The target is the ribosomal protein L7Ae/L30e/S12e/Gadd45 from Bacillota.

Target sequence: MSLSKLKKASQTAIGVNESLKAVEEGAAKMVFIAQDADDHIVEPLKQKCNELQLDIKYVTTMKELGQAAGIEVNATSACIID

Starting antibody Fv, with heavy (HC) and light (LC) chains each numbered sequentially: VH: EVQLVQSGAEVKKPGASVKVSCKASGYTFIYDHMHWVRQAPGQGLEWIGYINPGQGRTTYRRKFQGRVTMTADTSTSTVYMELSSLRSEDTAVYYCARYSESPGEDPGFYWGQGTLVTVSS VL: DVQVTQSPSSLSASVGDRVTITCRSSQSSRDSGIIIDNSWYLHKPGKAPQLLIYEDSNRASGVPDRFSGSGSGTDFTLTISSLQPEDFATYYCQQDYDSTYTFGQGTKVEIK

A model of the two together, with the target as the first chain:
Amino acid sequence: MSLSKLKKASQTAIGVNESLKAVEEGAAKMVFIAQDADDHIVEPLKQKCNELQLDIKYVTTMKELGQAAGIEVNATSACIID
Amino acid sequence: EVQLVQSGAEVKKPGASVKVSCKASGYTFIYDHMHWVRQAPGQGLEWIGYINPGQGRTTYRRKFQGRVTMTADTSTSTVYMELSSLRSEDTAVYYCARYSESPGEDPGFYWGQGTLVTVSS
Amino acid sequence: DVQVTQSPSSLSASVGDRVTITCRSSQSSRDSGIIIDNSWYLHKPGKAPQLLIYEDSNRASGVPDRFSGSGSGTDFTLTISSLQPEDFATYYCQQDYDSTYTFGQGTKVEIK
């Protein structure tokens, strides 16, 4: 269900830095984090989402997340933009 | 062997509160949202809301805002739903339902056995 | 909150019939660009709902190929190509959108 929404999305932010920027700007509509991503890489994004009471959708692997985002590489995180 | 085991049936008077539990096993508790859905006699399924157990974050259907509280205890892998100011219209079977994001499962709801809550004078 | 309407509310059919059930969501005027995922569940009294279709058109594991889902946007369809005796049940669409989840009112499929 969650990956289907990412595949359908017209605007996304991919990777922790772009996702974090989108979250900080209030543009993130839905935030995805891969379960197999290194914790230290995704922790700043998790913390910001918790501060802003923004729901996190977990995706099993970075490979699946990258594929859903339409890129040829693994992704640690992504978000759908408002 | 994913299992959702709910607490037993309850009989309540109007104006009281009820707290139903749902103990989860067989998957990583904090990664899947836990939903509550009810079915009143002769009626369809009605979504109440969900909790993200890892964050403690909740989302409730507007109809239930202010009357429902969901909590999670990660140490026991248990979610709770409390519904207050009960009315006879709240008589229903209440289901917890895990929304699966796990590999090897179809995405969607996986349901507990249901808890009958009867509200009568 | 999004309203989800199934059509028809009930139908009578015979074994072997083709059955089509539709599901339409109302979109809030505040939520342009909303992304909806649609699922279909089969529900029989005394049992938990059974997933048939997820993510608009994907058949769940173990579900016979006579069940198919189609549609996108706000309009979705479940088709049973040749109704079997075990298919007499109530069918629900379920939509998730913007972190809210809504079931249609149900379609009861009865034997003629």

All structures and binding effects described here are inferred by computation, not observed in experiments.

The first mutant changes HC proline 103 to leucine, LC isoleucine 35 to leucine, LC aspartate 37 to methionine and LC serine 39 to tyrosine. With these mutations, the binder is predicted to bind more tightly than the starting design, and it becomes the incumbent. LC Tyr39 hydrogen bonds to the backbone of target Met1, which the shorter serine hardly reaches. LC Met37 rests against target Ser4 and Lys5, giving up a hydrogen bond to Ser4 and a salt bridge to Lys8. LC Leu35 keeps only its packing with target Lys8, while HC residue 103 shifts from target Thr60 to Glu64. The new hydrogen bond may offset the losses, but no mutation is tested alone.

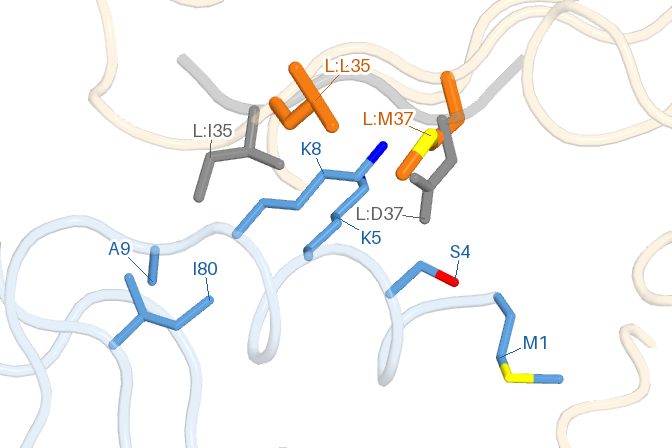
LC aspartate 37 to methionine and isoleucine 35 to leucine, with old side chains gray, new ones orange, and target residues, including Ser4, Lys5 and Lys8, blue. The close-ups each come from a single predicted structure, whose polar contacts are dashed; the discussion ignores those that don't recur across predictions.

The binder bearing HC arginine 57 to glycine is expected to hold the target about as well as the incumbent, which stays. Arginine hydrogen bonds to the backbone of target Gln53 and lies against target Asp55, whereas glycine makes no lasting contact. Those arginine contacts seem to contribute little overall.

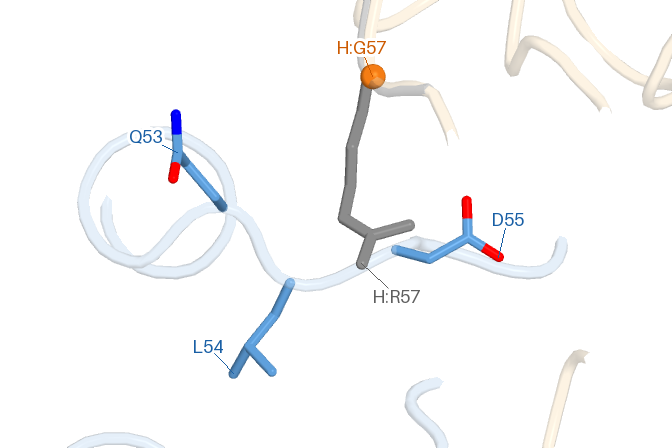
HC arginine 57 to glycine, beside target Gln53, Leu54 and Asp55.

Changing HC histidine 33 to asparagine, HC tyrosine 50 to glutamate, LC serine 32 to tyrosine and LC methionine 37 to tyrosine is predicted to render the binder far weaker than the incumbent. Beforehand, HC His33 and Tyr50 both hydrogen bond to target Asp55, LC Met37 touches target Ser4 and Lys5, and LC Ser32 has no stable partner. The mutant cannot be placed reliably on the target, so its contacts are unknown. Repulsion between the new glutamate and target Asp55 is one possible cause.

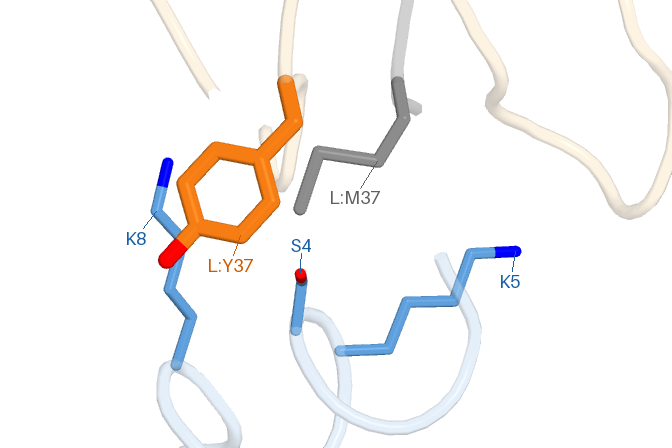
LC methionine 37 to tyrosine, with target Ser4, Lys5 and Lys8.

Consider HC arginine 57 to phenylalanine together with two reversions, HC leucine 103 to proline and LC methionine 37 to aspartate. The combination helps predicted binding and becomes the incumbent. LC Asp37 recovers its hydrogen bond to target Ser4 and salt bridge to target Lys8, and also bonds to the backbone of target Met1. A carboxylate plausibly suits this lysine-rich stretch better than methionine does. HC Pro103 touches target Thr60 as well as Glu64, and HC Phe57 lies against target Gln53 and Asp55 without the arginine's hydrogen bond. The share of each mutation is unresolved.

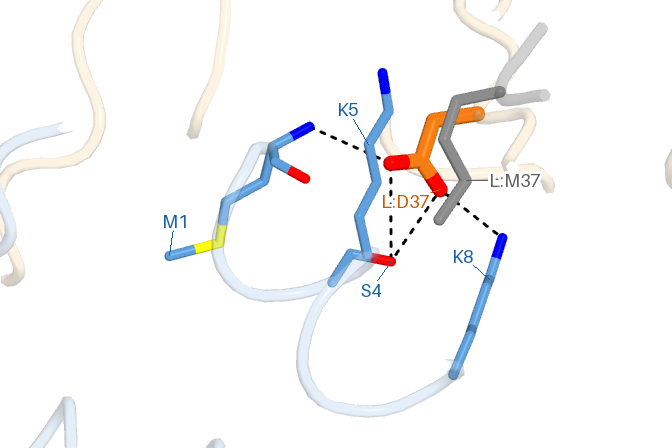
LC methionine 37 to aspartate, among target Met1, Ser4, Lys5 and Lys8.

With HC glutamine 55 to methionine, HC phenylalanine 57 to glutamate and HC tyrosine 99 to asparagine, the modelled binder appears to bind about as tightly, and the incumbent is retained. HC Met55 still packs against the target but lacks glutamine's hydrogen bonds to target Asn50 and the backbone of Leu54 and Ile56. HC Glu57 brings a like charge near target Asp55, and HC Asn99 loses contact with target Met1. The contacts do not explain why these apparent penalties cost so little.

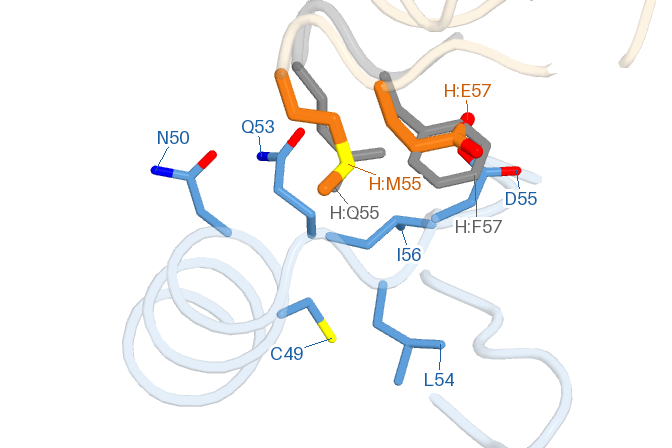
HC glutamine 55 to methionine and phenylalanine 57 to glutamate, near target Asn50 and Gln53 through Ile56.

The mutant bearing HC phenylalanine 57 to tyrosine, LC glycine 33 to glutamate and LC aspartate 98 to glutamine is computed to bind about as well as the incumbent and is not carried forward. HC Tyr57 preserves the ring's packing and extends it to target Leu54. LC Glu33 finds no steady partner, and LC Gln98 loses the salt bridge to target Lys29. That bridge may be dispensable, or offset by one that forms between LC Asp37 and target Lys5.

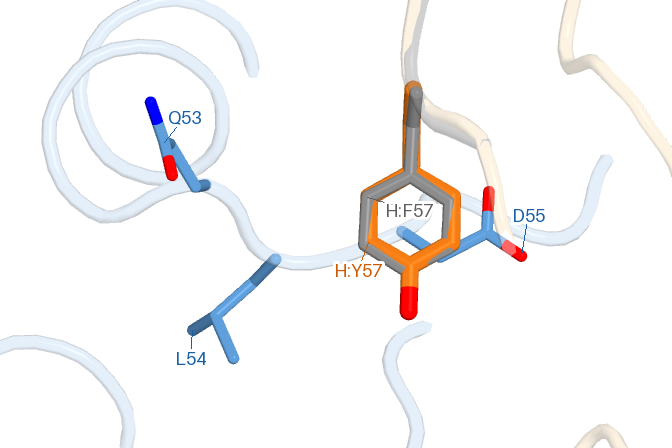
HC phenylalanine 57 to tyrosine, beside target Gln53, Leu54 and Asp55.

Mutating LC glycine 33 to asparagine is predicted to leave the binder about equally potent, so the incumbent stands. Glycine only grazes target Lys29, while asparagine hydrogen bonds to it through its own backbone. Elsewhere, HC Glu101 loses a bond to the backbone of target Leu3, and the gain and loss may cancel.

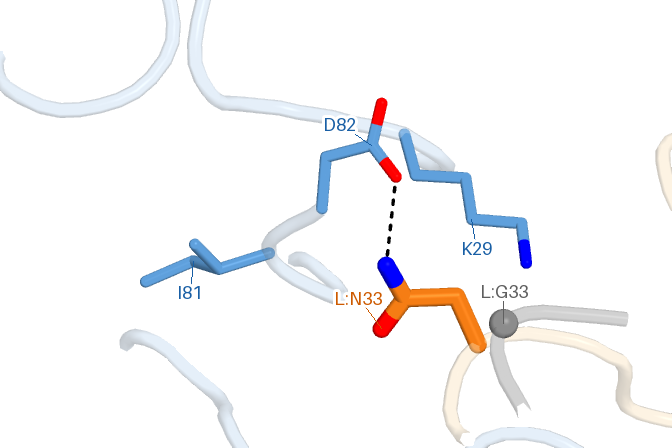
LC glycine 33 to asparagine, with target Lys29, Ile81 and Asp82.

Now take HC tyrosine 31 to leucine, LC leucine 35 to arginine and LC aspartate 96 to tryptophan. Together they severely hurt predicted binding. HC Leu31 still meets target Gln35 and Tyr58. LC Trp96 trades a salt bridge to target Lys5 for a backbone hydrogen bond and packing against target Met1, Ser2 and Lys5. LC Arg35 also gains a backbone bond to that lysine, but places a positive residue against target Lys8. LC Tyr39 loses its bond to target Met1. The added contacts probably fail to compensate for poorer charge matching.

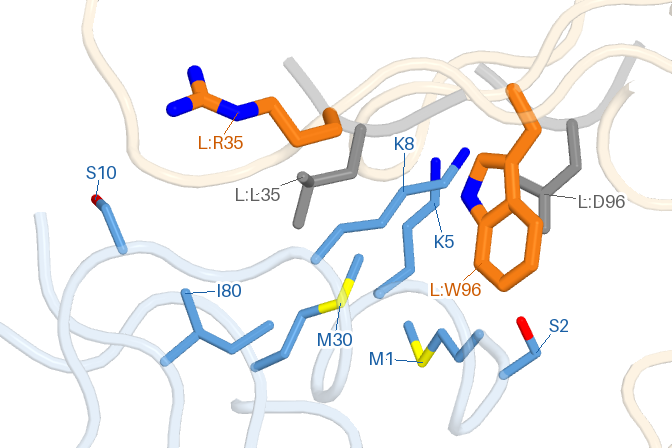
LC aspartate 96 to tryptophan and leucine 35 to arginine, around target Met1, Ser2, Lys5 and Lys8.

With HC phenylalanine 57 to tyrosine, LC aspartate 96 to alanine and LC serine 99 to glycine, the binder is expected to bind far less tightly than the incumbent. HC Tyr57 packs as it does in the earlier mutant that tolerates it, and LC Ser99 has only glancing contacts to lose. LC Ala96, however, cannot form the salt bridge to target Lys5. Two very different replacements for LC Asp96 now accompany large losses, which implicates this aspartate without isolating it.

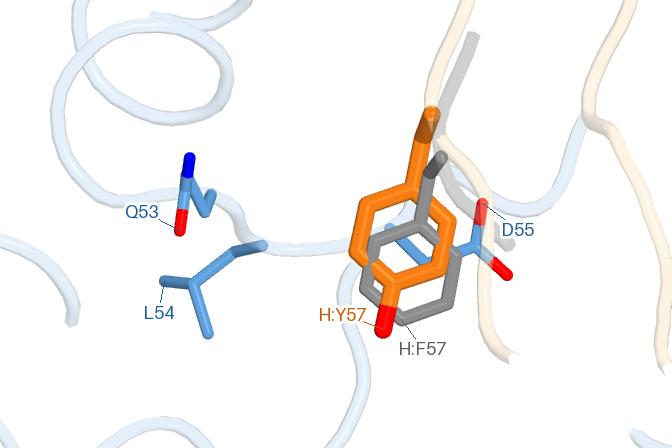
HC phenylalanine 57 to tyrosine, shown with target Gln53, Leu54 and Asp55.

The binder bearing HC glutamate 101 to tyrosine, HC proline 103 to glutamate and HC proline 107 to methionine is predicted to hold the target less well than the incumbent. HC Glu101 hydrogen bonds to the backbone of target Ser2 and Leu3, whereas tyrosine merely leans on Leu3. HC Glu103 gives up proline's packing against target Thr60 and Glu64, perhaps repelled by the latter. HC residue 107 makes no stable contact in either form, so the other two mutations are the likelier causes.

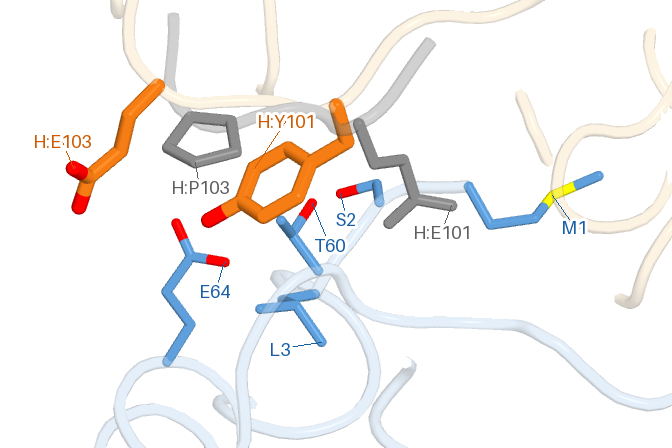
HC glutamate 101 to tyrosine and proline 103 to glutamate, with target Ser2, Leu3, Thr60 and Glu64.

Changing HC tyrosine 50 to isoleucine leaves computed affinity about level with that of the incumbent, which is kept. Tyrosine both touches and hydrogen bonds to target Asp55, and isoleucine does neither. Other partners of that aspartate, such as HC His33 and Asn52, may suffice.

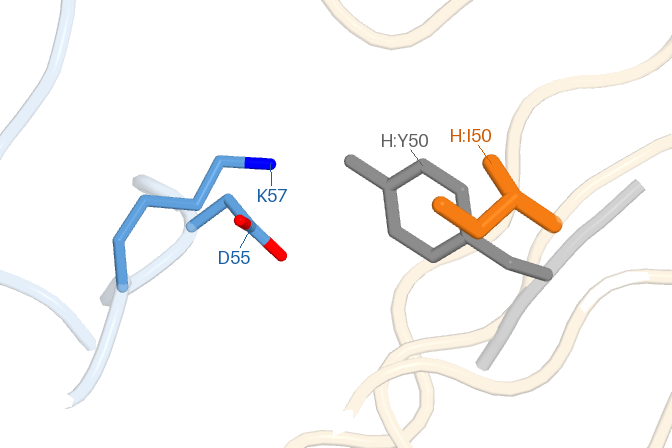
HC tyrosine 50 to isoleucine, near target Asp55 and Lys57.

Consider HC tyrosine 99 to glycine. It improves predicted binding, and this mutant becomes the incumbent. Tyrosine lies against target Met1 and bonds to its backbone, while glycine scarcely touches it. Meanwhile, LC Asp37 gains a salt bridge to target Lys5. Removing the side chain may let the target's amino terminus settle more favorably. The earlier asparagine here also removes the ring, with no net gain, but it retains a side chain and comes with two other mutations.

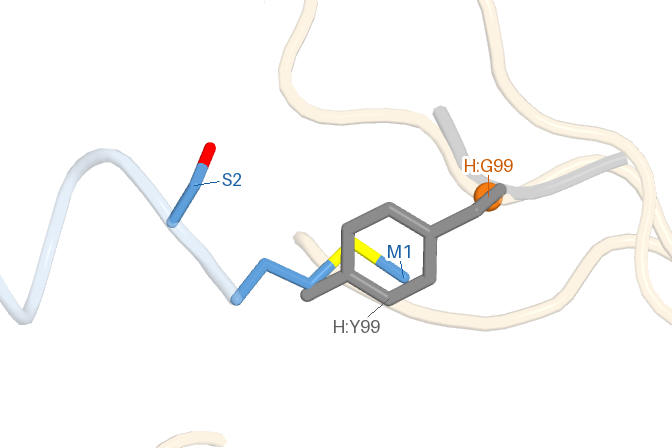
HC tyrosine 99 to glycine, beside target Met1 and Ser2.

With LC aspartate 37 to arginine, the modelled binder appears to bind far less tightly than the incumbent. Arginine keeps a hydrogen bond to target Ser4 but loses the bond to the Met1 backbone and the salt bridges to Lys5 and Lys8. Here the effect belongs to a single mutation. Because neutral methionine is accommodated in the first mutant, repulsion from the target lysines probably adds to the cost of the lost bridges.

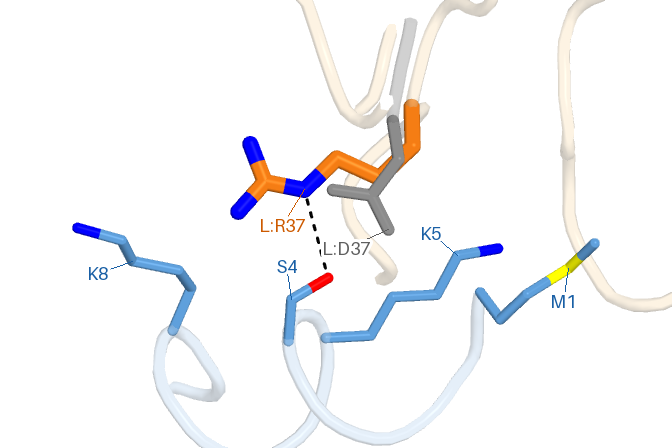
LC aspartate 37 to arginine, among target Met1, Ser4, Lys5 and Lys8.

Mutating HC tyrosine 31 to glycine, HC serine 100 to threonine, LC tyrosine 39 to lysine and LC glutamate 55 to aspartate is predicted to render the binder much less potent than the incumbent. HC Gly31 has no ring to lay against target Gln35 and Tyr58, while HC Thr100 loses only a faint contact. LC Lys39 and Asp55 both forfeit hydrogen bonds to the backbone of target Met1, although the aspartate gains one to target Ser4. The damage may arise at either patch or both.

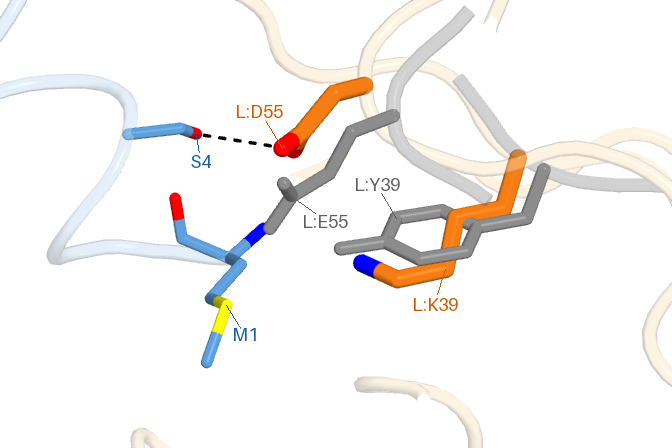
LC glutamate 55 to aspartate and tyrosine 39 to lysine, near target Met1 and Ser4.

Take HC isoleucine 30 to valine, LC leucine 35 to tyrosine and LC tyrosine 101 to tryptophan. This combination greatly weakens predicted binding. HC Val30, like isoleucine, only brushes target Tyr58, and LC Trp101 loses a marginal contact with target Met1. LC residue 35 moves from target Lys29 to Lys5 and Lys8. Elsewhere, HC Glu101 releases target Leu3 and HC Tyr50 loses a bond to target Lys57, while HC Ser102 gains bonds to target Thr60. The larger rings may shift the interface, but the contacts do not clearly explain so large a loss.

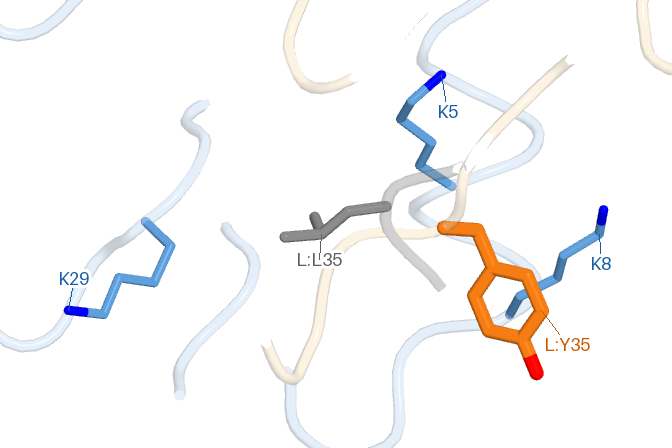
LC leucine 35 to tyrosine, with target Lys5, Lys8 and Lys29.

The best design overall is therefore the incumbent carrying HC arginine 57 to phenylalanine, HC tyrosine 99 to glycine, LC isoleucine 35 to leucine and LC serine 39 to tyrosine. It is predicted to bind far better than the starting design, with a confidently modelled interface.

Its sequence: VH: EVQLVQSGAEVKKPGASVKVSCKASGYTFIYDHMHWVRQAPGQGLEWIGYINPGQGFTTYRRKFQGRVTMTADTSTSTVYMELSSLRSEDTAVYYCARGSESPGEDPGFYWGQGTLVTVSS VL: DVQVTQSPSSLSASVGDRVTITCRSSQSSRDSGILIDNYWYLHKPGKAPQLLIYEDSNRASGVPDRFSGSGSGTDFTLTISSLQPEDFATYYCQQDYDSTYTFGQGTKVEIK

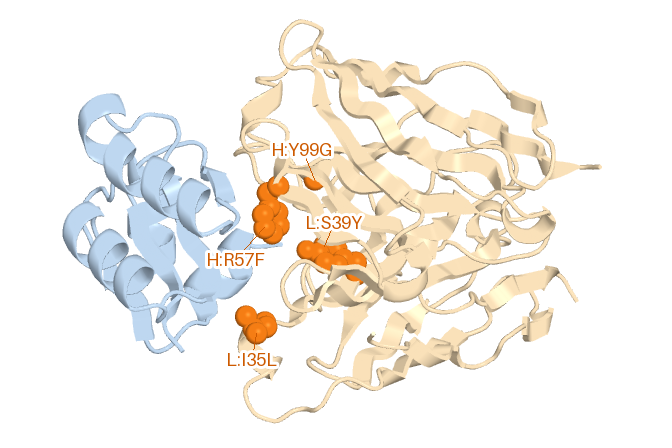
The whole final complex, with the target pale blue, the binder pale orange and side chains that differ from the start as orange spheres.

The predictions favor a binder that meets the target's amino-terminal segment with acidic and hydrogen-bonding side chains. The clearest case is LC Asp37, which pairs with target Lys5 and Lys8. Combined mutations also support LC Asp96 beside target Lys5, HC Glu101 along the backbone of target Ser2 and Leu3, and LC Tyr39 and Glu55 at the backbone of target Met1. Nearby, glycine is preferred to tyrosine at HC position 99.

Farther away, the favored design packs HC Tyr31 against target Gln35 and Tyr58, and HC Pro103 against target Thr60 and Glu64. Polar HC His33 and Asn52 hydrogen bond to target Asp55, while neighboring HC positions 50, 55 and 57 appear more forgiving. The predictions argue against positive charge facing target Lys5 and Lys8 and against replacing LC Asp96. More tentatively, they disfavor an acid at HC position 50 and larger side chains introduced together at LC positions 35 and 101.